Engineer: The target is Protein LURP-one-related 7 from Arabidopsis thaliana: MADSETPYHPDPEDLRRIPVDLFASKKLPGLSSGDLGFADSSEHLVFILRKSSSSLKSLLDSSGVPLFSISRLHNGVWELHKGDVEKRKDLVLTVKRTSKRFSKTESEVSFAGESSENLVIKGVPFQKSCTIYSQDSIVAQTSLMYKLRQIYVGRSKFRLTIFPGSIDHSLVVAMVAIFLQG

The starting binder is a nanobody: ELQLVESGGGLVQAGGSLTVSCAASGRTFFDYAMGWSRQAPGKERELVAGVTEGQSTYYADTVKGRFTISRDNAKNTLYLQMNSLKPEDTAMYYCAADKFFGLSGYMFFDYWGQGTQVTVSG

The two are predicted to dock like this:
């Protein structure tokens, strides 16, 4: 997978696929205490978010292998780097808040590299409202899910729907995690 | 772990003002998103105000314009300034904190205080 060089370009075959749902939860099989998991509709763990501090997180695969490190700079800009927090590699993208009007927040995602178009994230972070746009198209969107029995009785309150497209799902999860904190 | 202790509640006249405080201890305060919830007798707990680690704020429509949430990271203290109080603001006010603020859900904060009673007579 060409993580740092995978720009958003819709593939015709991707346009015929169905959306993928991921569900955020603090209690899942295989999830360590203190982590936040993202699971599929069958409760199989797909990604793990591990927080080291308010300014530093890791996104891991289901086996606990580091995919990205997420860091907040002092100026409020977030950076996503490939690899572990202790051994960061290539910068993949940055997220910067561009507007805050009352409860609504907007942020811009800039990919490292020359051929990528920026993405826009809009929503209300505290209400877990988040929609990622590529120009006029929706890349992904969150929704609140109270009393969703399919995930398991507990604390799962959050669904992330990723629409067909060429953007890696791990990047979408990272962007959502950044936006909802900020 | 993180411990939260509310204070500053009391009896106040309608139209009056009151500030409640939440002291946090045990862990680094600024690493958590914080919020205030309230529960009146016979009603469900309601999230009143919140603030993320990144300083984004939230207010319920019923208190917008009247209540102000703030945090003092140096003192590990969260505040709720309540102005223009109404009898319907009478409730037990709870401080809450969560490690994954944007991802933890509306009513499922990991840490809660014991509450401080605010009573608005009028």
């Amino acid at each position: 997978m060409a993580d740092s060089e995978t720009p958003y370009h819709p593939d015709p075959e991707d346009l015929r696929r169905i959306p993928v749902d991921l569900f955020a939860s603090k209690k899942l099989p295989g999830l360590s205490s203190g982590d936040l998991g993202f699971a599929d509709s069958s409760e199989h763990l797909v990604f793990i978010l591990r927080k080291s501090s308010s300014s530093l997180k890791s996104l891991l695969d289901s086996s606990g292998v580091p995919l990205f490190s997420i860091s907040r700079l002092h100026n409020g800009v977030w950076e996503l780097h490939k690899g572990d927090v202790e051994k960061r590699k290539d910068l993949v993208l940055t997220v910067k808040r561009t507007s805050k009007r009352f409860s609504k927040t907007e942020s811009e995602v800039s990919f490292a590299g020359e051929s990528s178009e920026n993405l826009v994230i809009k929503g209300v972070p505290f209400q877990k409202s988040c929609t990622i746009y590529s120009q006029d198209s929706i890349v992904a969107q969150t929704s609140l899910m109270y009393k969703l029995r399919q995930i398991y009785v507990g604390r799962s309150k959050f669904r992330l729907t990723i629409f067909p497209g060429s953007i890696d799902h791990s990047l979408v999860v990272a962007m959502v995690a950044i936006f909802l904190q900020g | 772990e993180l411990q939260l202790v509310e204070s500053g509640g009391g009896l106040v006249q309608a139209g009056g003002s009151l500030t409640v405080s939440c002291a946090a201890s045990g862990r680094t305060f600024f690493d958590y998103a914080m919020g205030w919830s309230r529960q009146a007798p016979g009603k469900e707990r309601e999230l009143v105000a919140g603030v993320t680690e990144g300083q984004s704020t939230y207010y319920a429509d019923t208190v917008k314009g009247r209540f102000t949430i703030s945090r003092d990271n140096a003192k590990n203290t969260l505040y709720l300034q309540m102005n223009s109080l109404k009898p319907e603001d009478t409730a037990m006010y709870y401080c809450a904190a969560d490690k994954f603020f944007g991802l933890s859900g509306y009513m499922f904060f990991d840490y809660w205080g014991q509450g401080t009673q605010v009573t608005v007579s009028g």

Where does it sit?

Analyst: Its CDR2 lies against target Arg97, Phe126 and Gln181, while CDR3 reaches target Lys26, Leu36, Leu49, Lys51 and Lys128. Numbering is sequential along each chain, not by an antibody scheme. All structures and binding effects here come from computation rather than measurement.

Engineer: What does the replacement Phe100Ile do?

Analyst: In CDR3, Phe100 rests against target Asp35, Leu36, Leu49 and Lys51. The mutant is a comparable predicted binder, so the parent sequence, the best so far, stays unchanged. Isoleucine trades target Leu36 for Arg50 and keeps the rest, suggesting that this patch accepts a nonaromatic hydrophobic side chain.

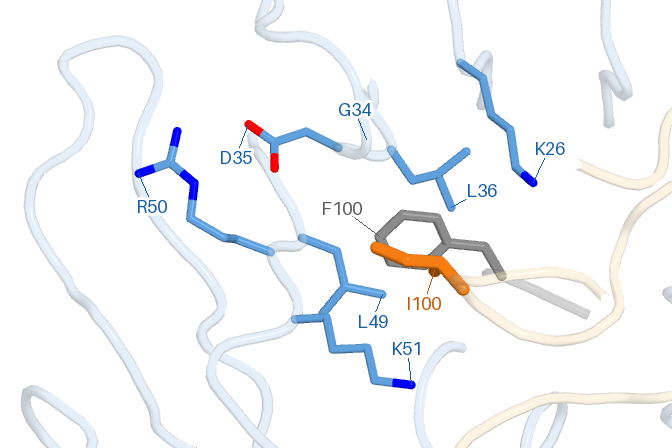
Phe100Ile beside target Leu36, Leu49 and Lys51, with the old side chain gray, the new one orange and target residues blue. The close-ups each come from a single predicted structure, whose polar contacts are dashed; the discussion ignores those that don't recur across predictions.

Engineer: And Leu103Ser?

Analyst: This CDR3 leucine only grazes target Lys128 and Phe158. The mutant is expected to be a far stronger binder and becomes the parent sequence. Serine lightly contacts target Phe126, Gln127 and Lys128, and binder Asp31 gains packing against target Lys51. Those modest contacts hardly explain the gain; perhaps a small polar residue lets the loop settle more easily.

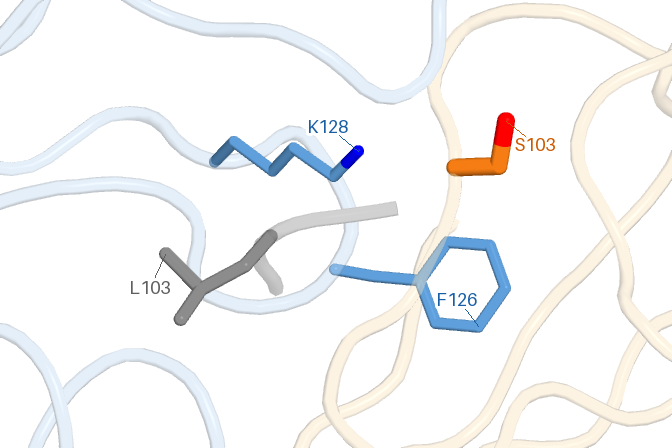
Leu103Ser near target Phe126 and Lys128, with the old binder overlaid on the new pose.

Engineer: What about Phe30Thr/Glu53Tyr?

Analyst: Phe30 in CDR1 brushes target Ser54 and Ser55. Glu53 in CDR2 forms salt bridges with target Lys57 and Arg72, touches Trp78 and shares a backbone hydrogen bond with Gln181. This is a much poorer predicted binder, with no reliable placement on the target. Losing the charge pairs could be costly, but the two replacements' effects cannot be separated.

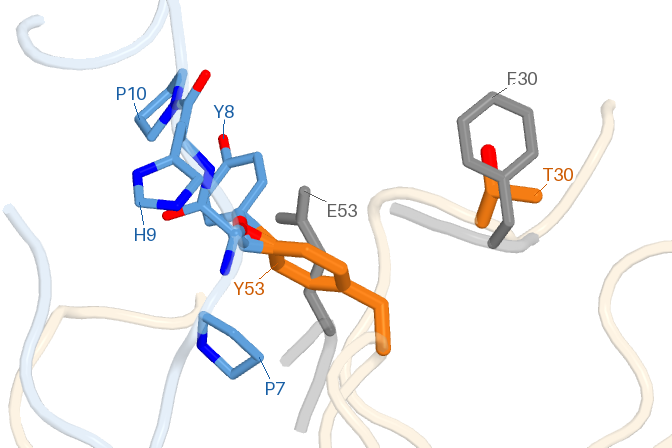
Phe30Thr/Glu53Tyr with target Pro7, Tyr8, His9 and Pro10, the old binder overlaid on the new pose.

Engineer: How does Phe30Arg fare alone?

Analyst: It replaces the ring skimming target Ser54 and Ser55. The mutant is expected to be a far weaker binder, and its position is uncertain. Such light contacts don't explain that. The ring may support CDR1's shape, or a positive charge may suit this lysine-rich site badly.

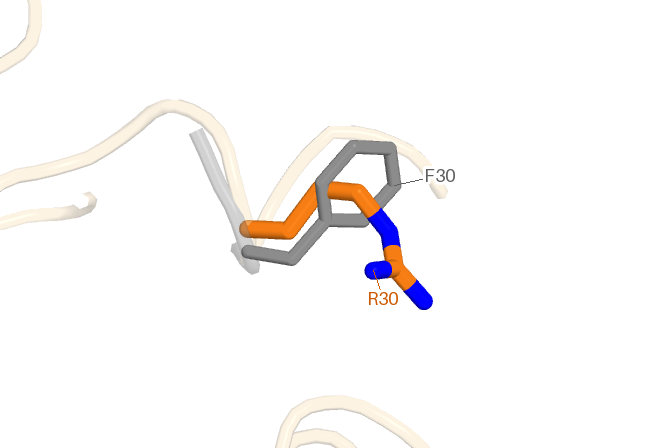
Phe30Arg, with the old binder superimposed on the new pose.

Engineer: What happens with Thr52Val?

Analyst: Thr52 in CDR2 lies against target Pro125 and Phe126. Valine makes a much poorer predicted binder, without a dependable pose. The two side chains are similar in size, so threonine's hydroxyl may matter, possibly by organizing the loop.

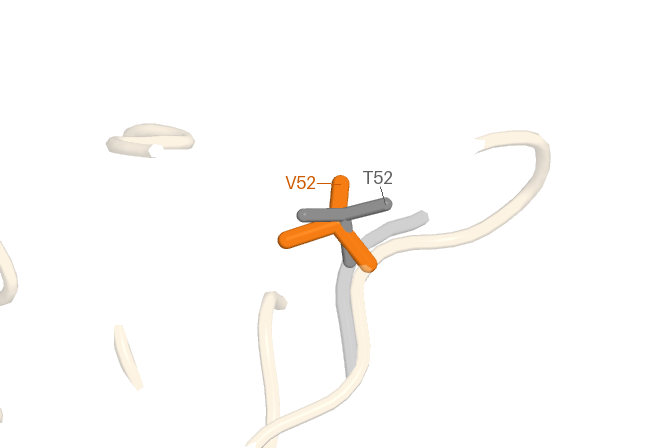
Thr52Val, with the old binder laid over the new pose.

Engineer: And Phe100Trp/Phe108Tyr?

Analyst: Both are in CDR3, where Phe100 covers target Asp35, Leu36, Leu49 and Lys51, and binder Phe108 touches target Arg155. The pair gives a better predicted binder and is carried forward. Tryptophan keeps those neighbors, adds target Arg50 and Lys57, and hydrogen-bonds to the Gly34 backbone. Tyrosine still touches Arg155. The larger indole, with its NH donor, plausibly helps, although neither replacement is isolated.

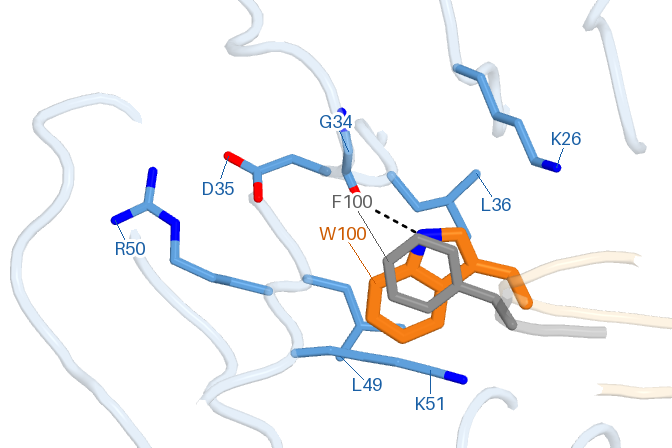
Phe100Trp among target Gly34, Leu36, Leu49, Arg50 and Lys51.

Engineer: What does Thr52Asn/Trp100Phe give?

Analyst: Binder Thr52 contacts target Pro125 and Phe126, while binder Trp100 covers the patch around target Leu36 and Leu49 and bonds to Gly34. The result is expected to be a much weaker binder, with no trustworthy pose. Phenylalanine at 100 docks in earlier variants, so suspicion falls on asparagine. Together with valine's result, this suggests that position 52 needs both threonine's shape and its hydroxyl.

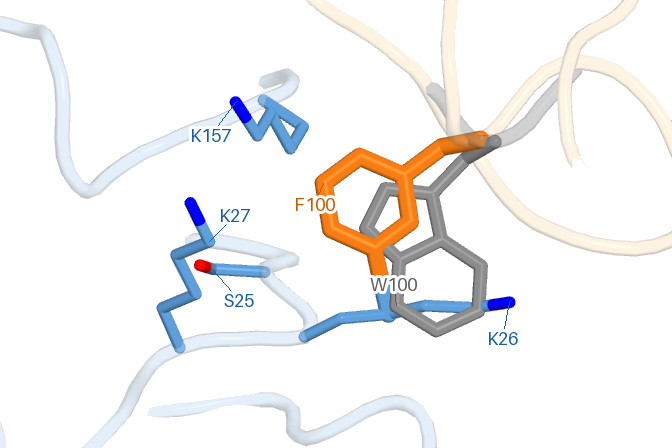
Trp100Phe with target Ser25, Lys26, Lys27 and Lys157, the old binder overlaid on the new pose.

Engineer: How about Gly50Asn/Trp100Phe?

Analyst: Gly50 in CDR2 just reaches target Phe126, and the tryptophan again starts on the Leu36 patch. This mutant is a far poorer predicted binder, and its contacts cannot be assigned reliably. There may be no room for a side chain at binder position 50, though losing tryptophan could contribute.

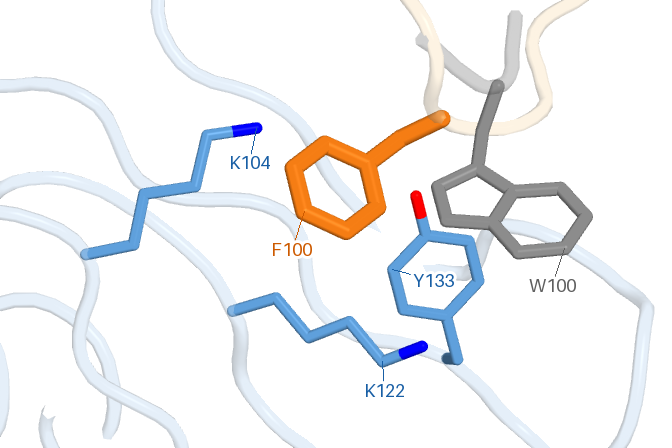
Trp100Phe with target Lys104, Lys122 and Tyr133, the old binder overlaid on the new pose.

Engineer: And Phe30Lys/Trp100Phe?

Analyst: In the parent sequence, Phe30 leans on target Ser55, and the tryptophan bonds to target Gly34. Changing both is expected to give a much weaker binder, with no settled orientation. Lysine's effect is not isolated, but the threonine and arginine mutants also fit a structural role for the ring at 30.

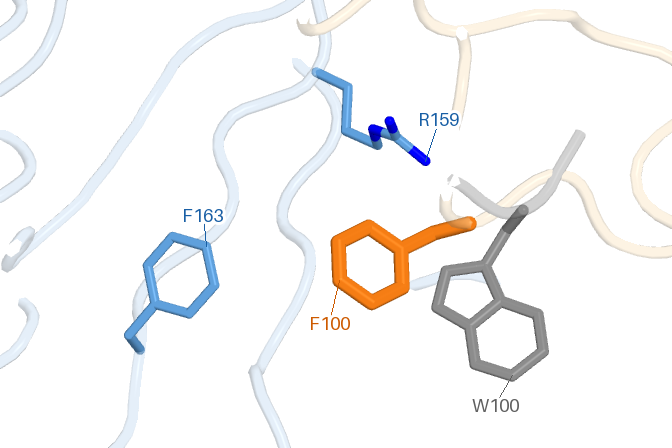
Trp100Phe with target Arg159 and Phe163, the old binder overlaid on the new pose.

Engineer: What about Trp100Phe/Phe101Pro?

Analyst: Next to the tryptophan's patch, binder Phe101 fills a pocket of target Leu36, Lys128, Phe158, Ala177, Leu180 and Gln181. A far poorer predicted binder results, and its placement is unresolved. Proline probably cannot fill that largely hydrophobic pocket and may distort CDR3, though the neighboring replacement could share the blame.

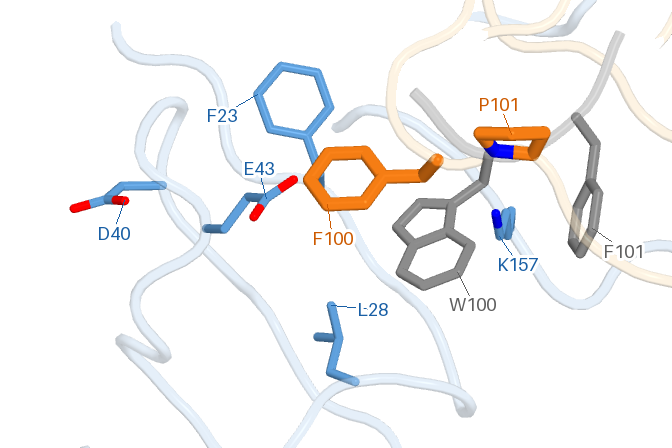
Trp100Phe/Phe101Pro with target Phe23, Leu28, Asp40, Glu43 and Lys157, the old binder overlaid on the new pose.

Engineer: What does Met107Asp do?

Analyst: Met107 in CDR3 has no consistent contact with the target. With aspartate, the nanobody is expected to be a stronger binder, and this becomes the parent sequence. Asp107 forms a salt bridge with target Lys128, while binder Ser104 loses contact with target Gln127. The new charge pair probably outweighs that loss.

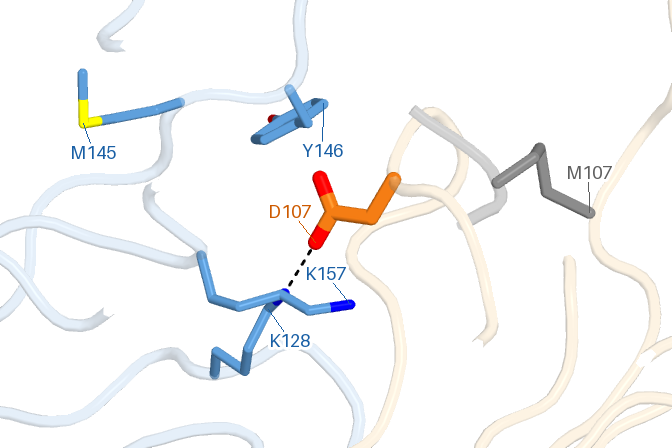
Met107Asp near target Lys128, Met145, Tyr146 and Lys157.

Engineer: How does Gly50Ser/Tyr106Phe compare?

Analyst: Binder Gly50 grazes target Phe126, and Tyr106 in CDR3 rests on target Tyr146. The mutant is a much poorer predicted binder. The pose shifts: serine still only grazes Phe126, the new phenylalanine has no steady partner, and binder Asp31 loses its backbone hydrogen bond and packing with target Lys51. New bonds to target Ser33 apparently don't compensate. Crowding at 50 would fit the asparagine mutant too, but the missing tyrosine hydroxyl may also matter.

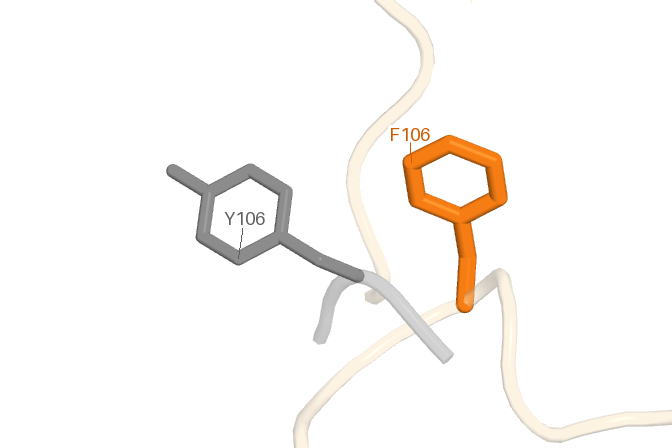
Tyr106Phe, with the old binder superimposed on the new pose.

Engineer: And Ser103Phe?

Analyst: Binder Ser103 now shares a backbone hydrogen bond with target Phe126. Phenylalanine is expected to make a far weaker binder. Its ring nestles among target Leu36, Phe158, Ala177, Leu180 and their neighbors, but the pose shifts and binder Asp31 loses its salt bridge to target Lys51. That pocket holds binder Phe101 in the parent sequence, so a bulky hydrophobic residue at 103 may compete for it, which would also fit leucine's result.

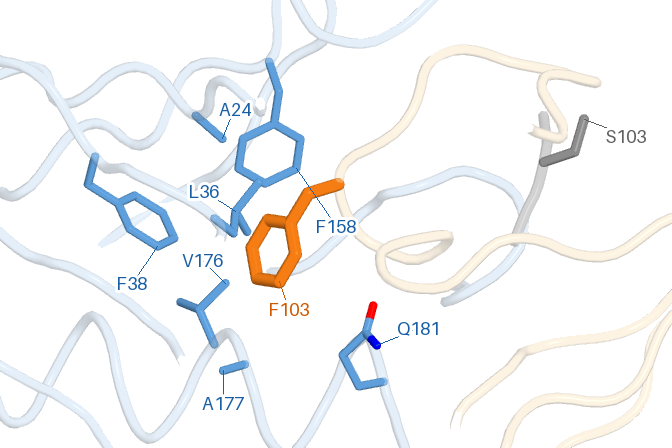
Ser103Phe among target Leu36, Phe38, Phe158 and Ala177, the old binder overlaid on the new pose.

Engineer: What happens with Ser56Trp?

Analyst: Ser56 in CDR2 touches target Pro125 and hydrogen-bonds to Arg97 and the Gly182 backbone. This mutant is a poorer predicted binder. Tryptophan keeps the Gly182 bond and spreads onto target Ser99 and Thr105, but merely packs against Arg97. CDR1 also loses contacts with target Ser55 and Lys51. The added bulk seems to cost more in polar interactions than it returns in packing.

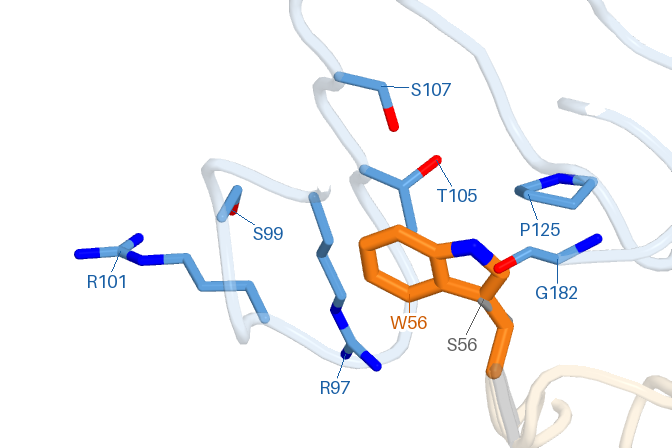
Ser56Trp beside target Arg97, Ser99, Thr105, Pro125 and Gly182.

Engineer: Which design is best overall?

Analyst: The one carrying Phe100Trp/Leu103Ser/Met107Asp/Phe108Tyr. It has a confidently modelled interface and is a far better predicted binder than the start: ELQLVESGGGLVQAGGSLTVSCAASGRTFFDYAMGWSRQAPGKERELVAGVTEGQSTYYADTVKGRFTISRDNAKNTLYLQMNSLKPEDTAMYYCAADKWFGSSGYDYFDYWGQGTQVTVSG

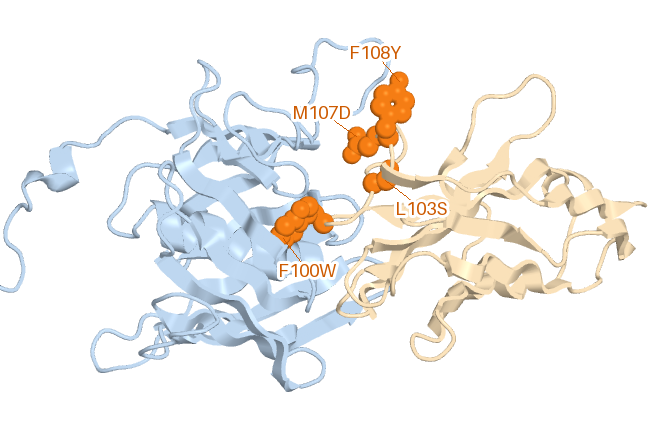
The whole final complex, target pale blue and binder pale orange, with side chains that differ from the start as orange spheres.

Engineer: What does this target want from a binder?

Analyst: The predictions favor aromatic anchors surrounded by acidic side chains. In CDR3, Trp100 covers target Leu36 and Leu49 and bonds to Gly34, while binder Phe101 fills the pocket by target Phe158. Binder Leu47, Tyr58 and Phe109 gather around target Phe126, and binder Tyr106 meets target Tyr146. Among the binder's acids, Asp31 pairs with target Lys51, Glu53 with target Lys57 and Arg72, Asp98 and Asp110 with target Lys26, and Asp107 with target Lys128.

Elsewhere on the binder, they favor small polar serines at 56 and 103, threonine at 52, phenylalanine at 30 and, less certainly, glycine at 50. They disfavor positive charge at 30, probably proline at 101, and bulky hydrophobic residues at 56 or 103, even when these touch more of the target.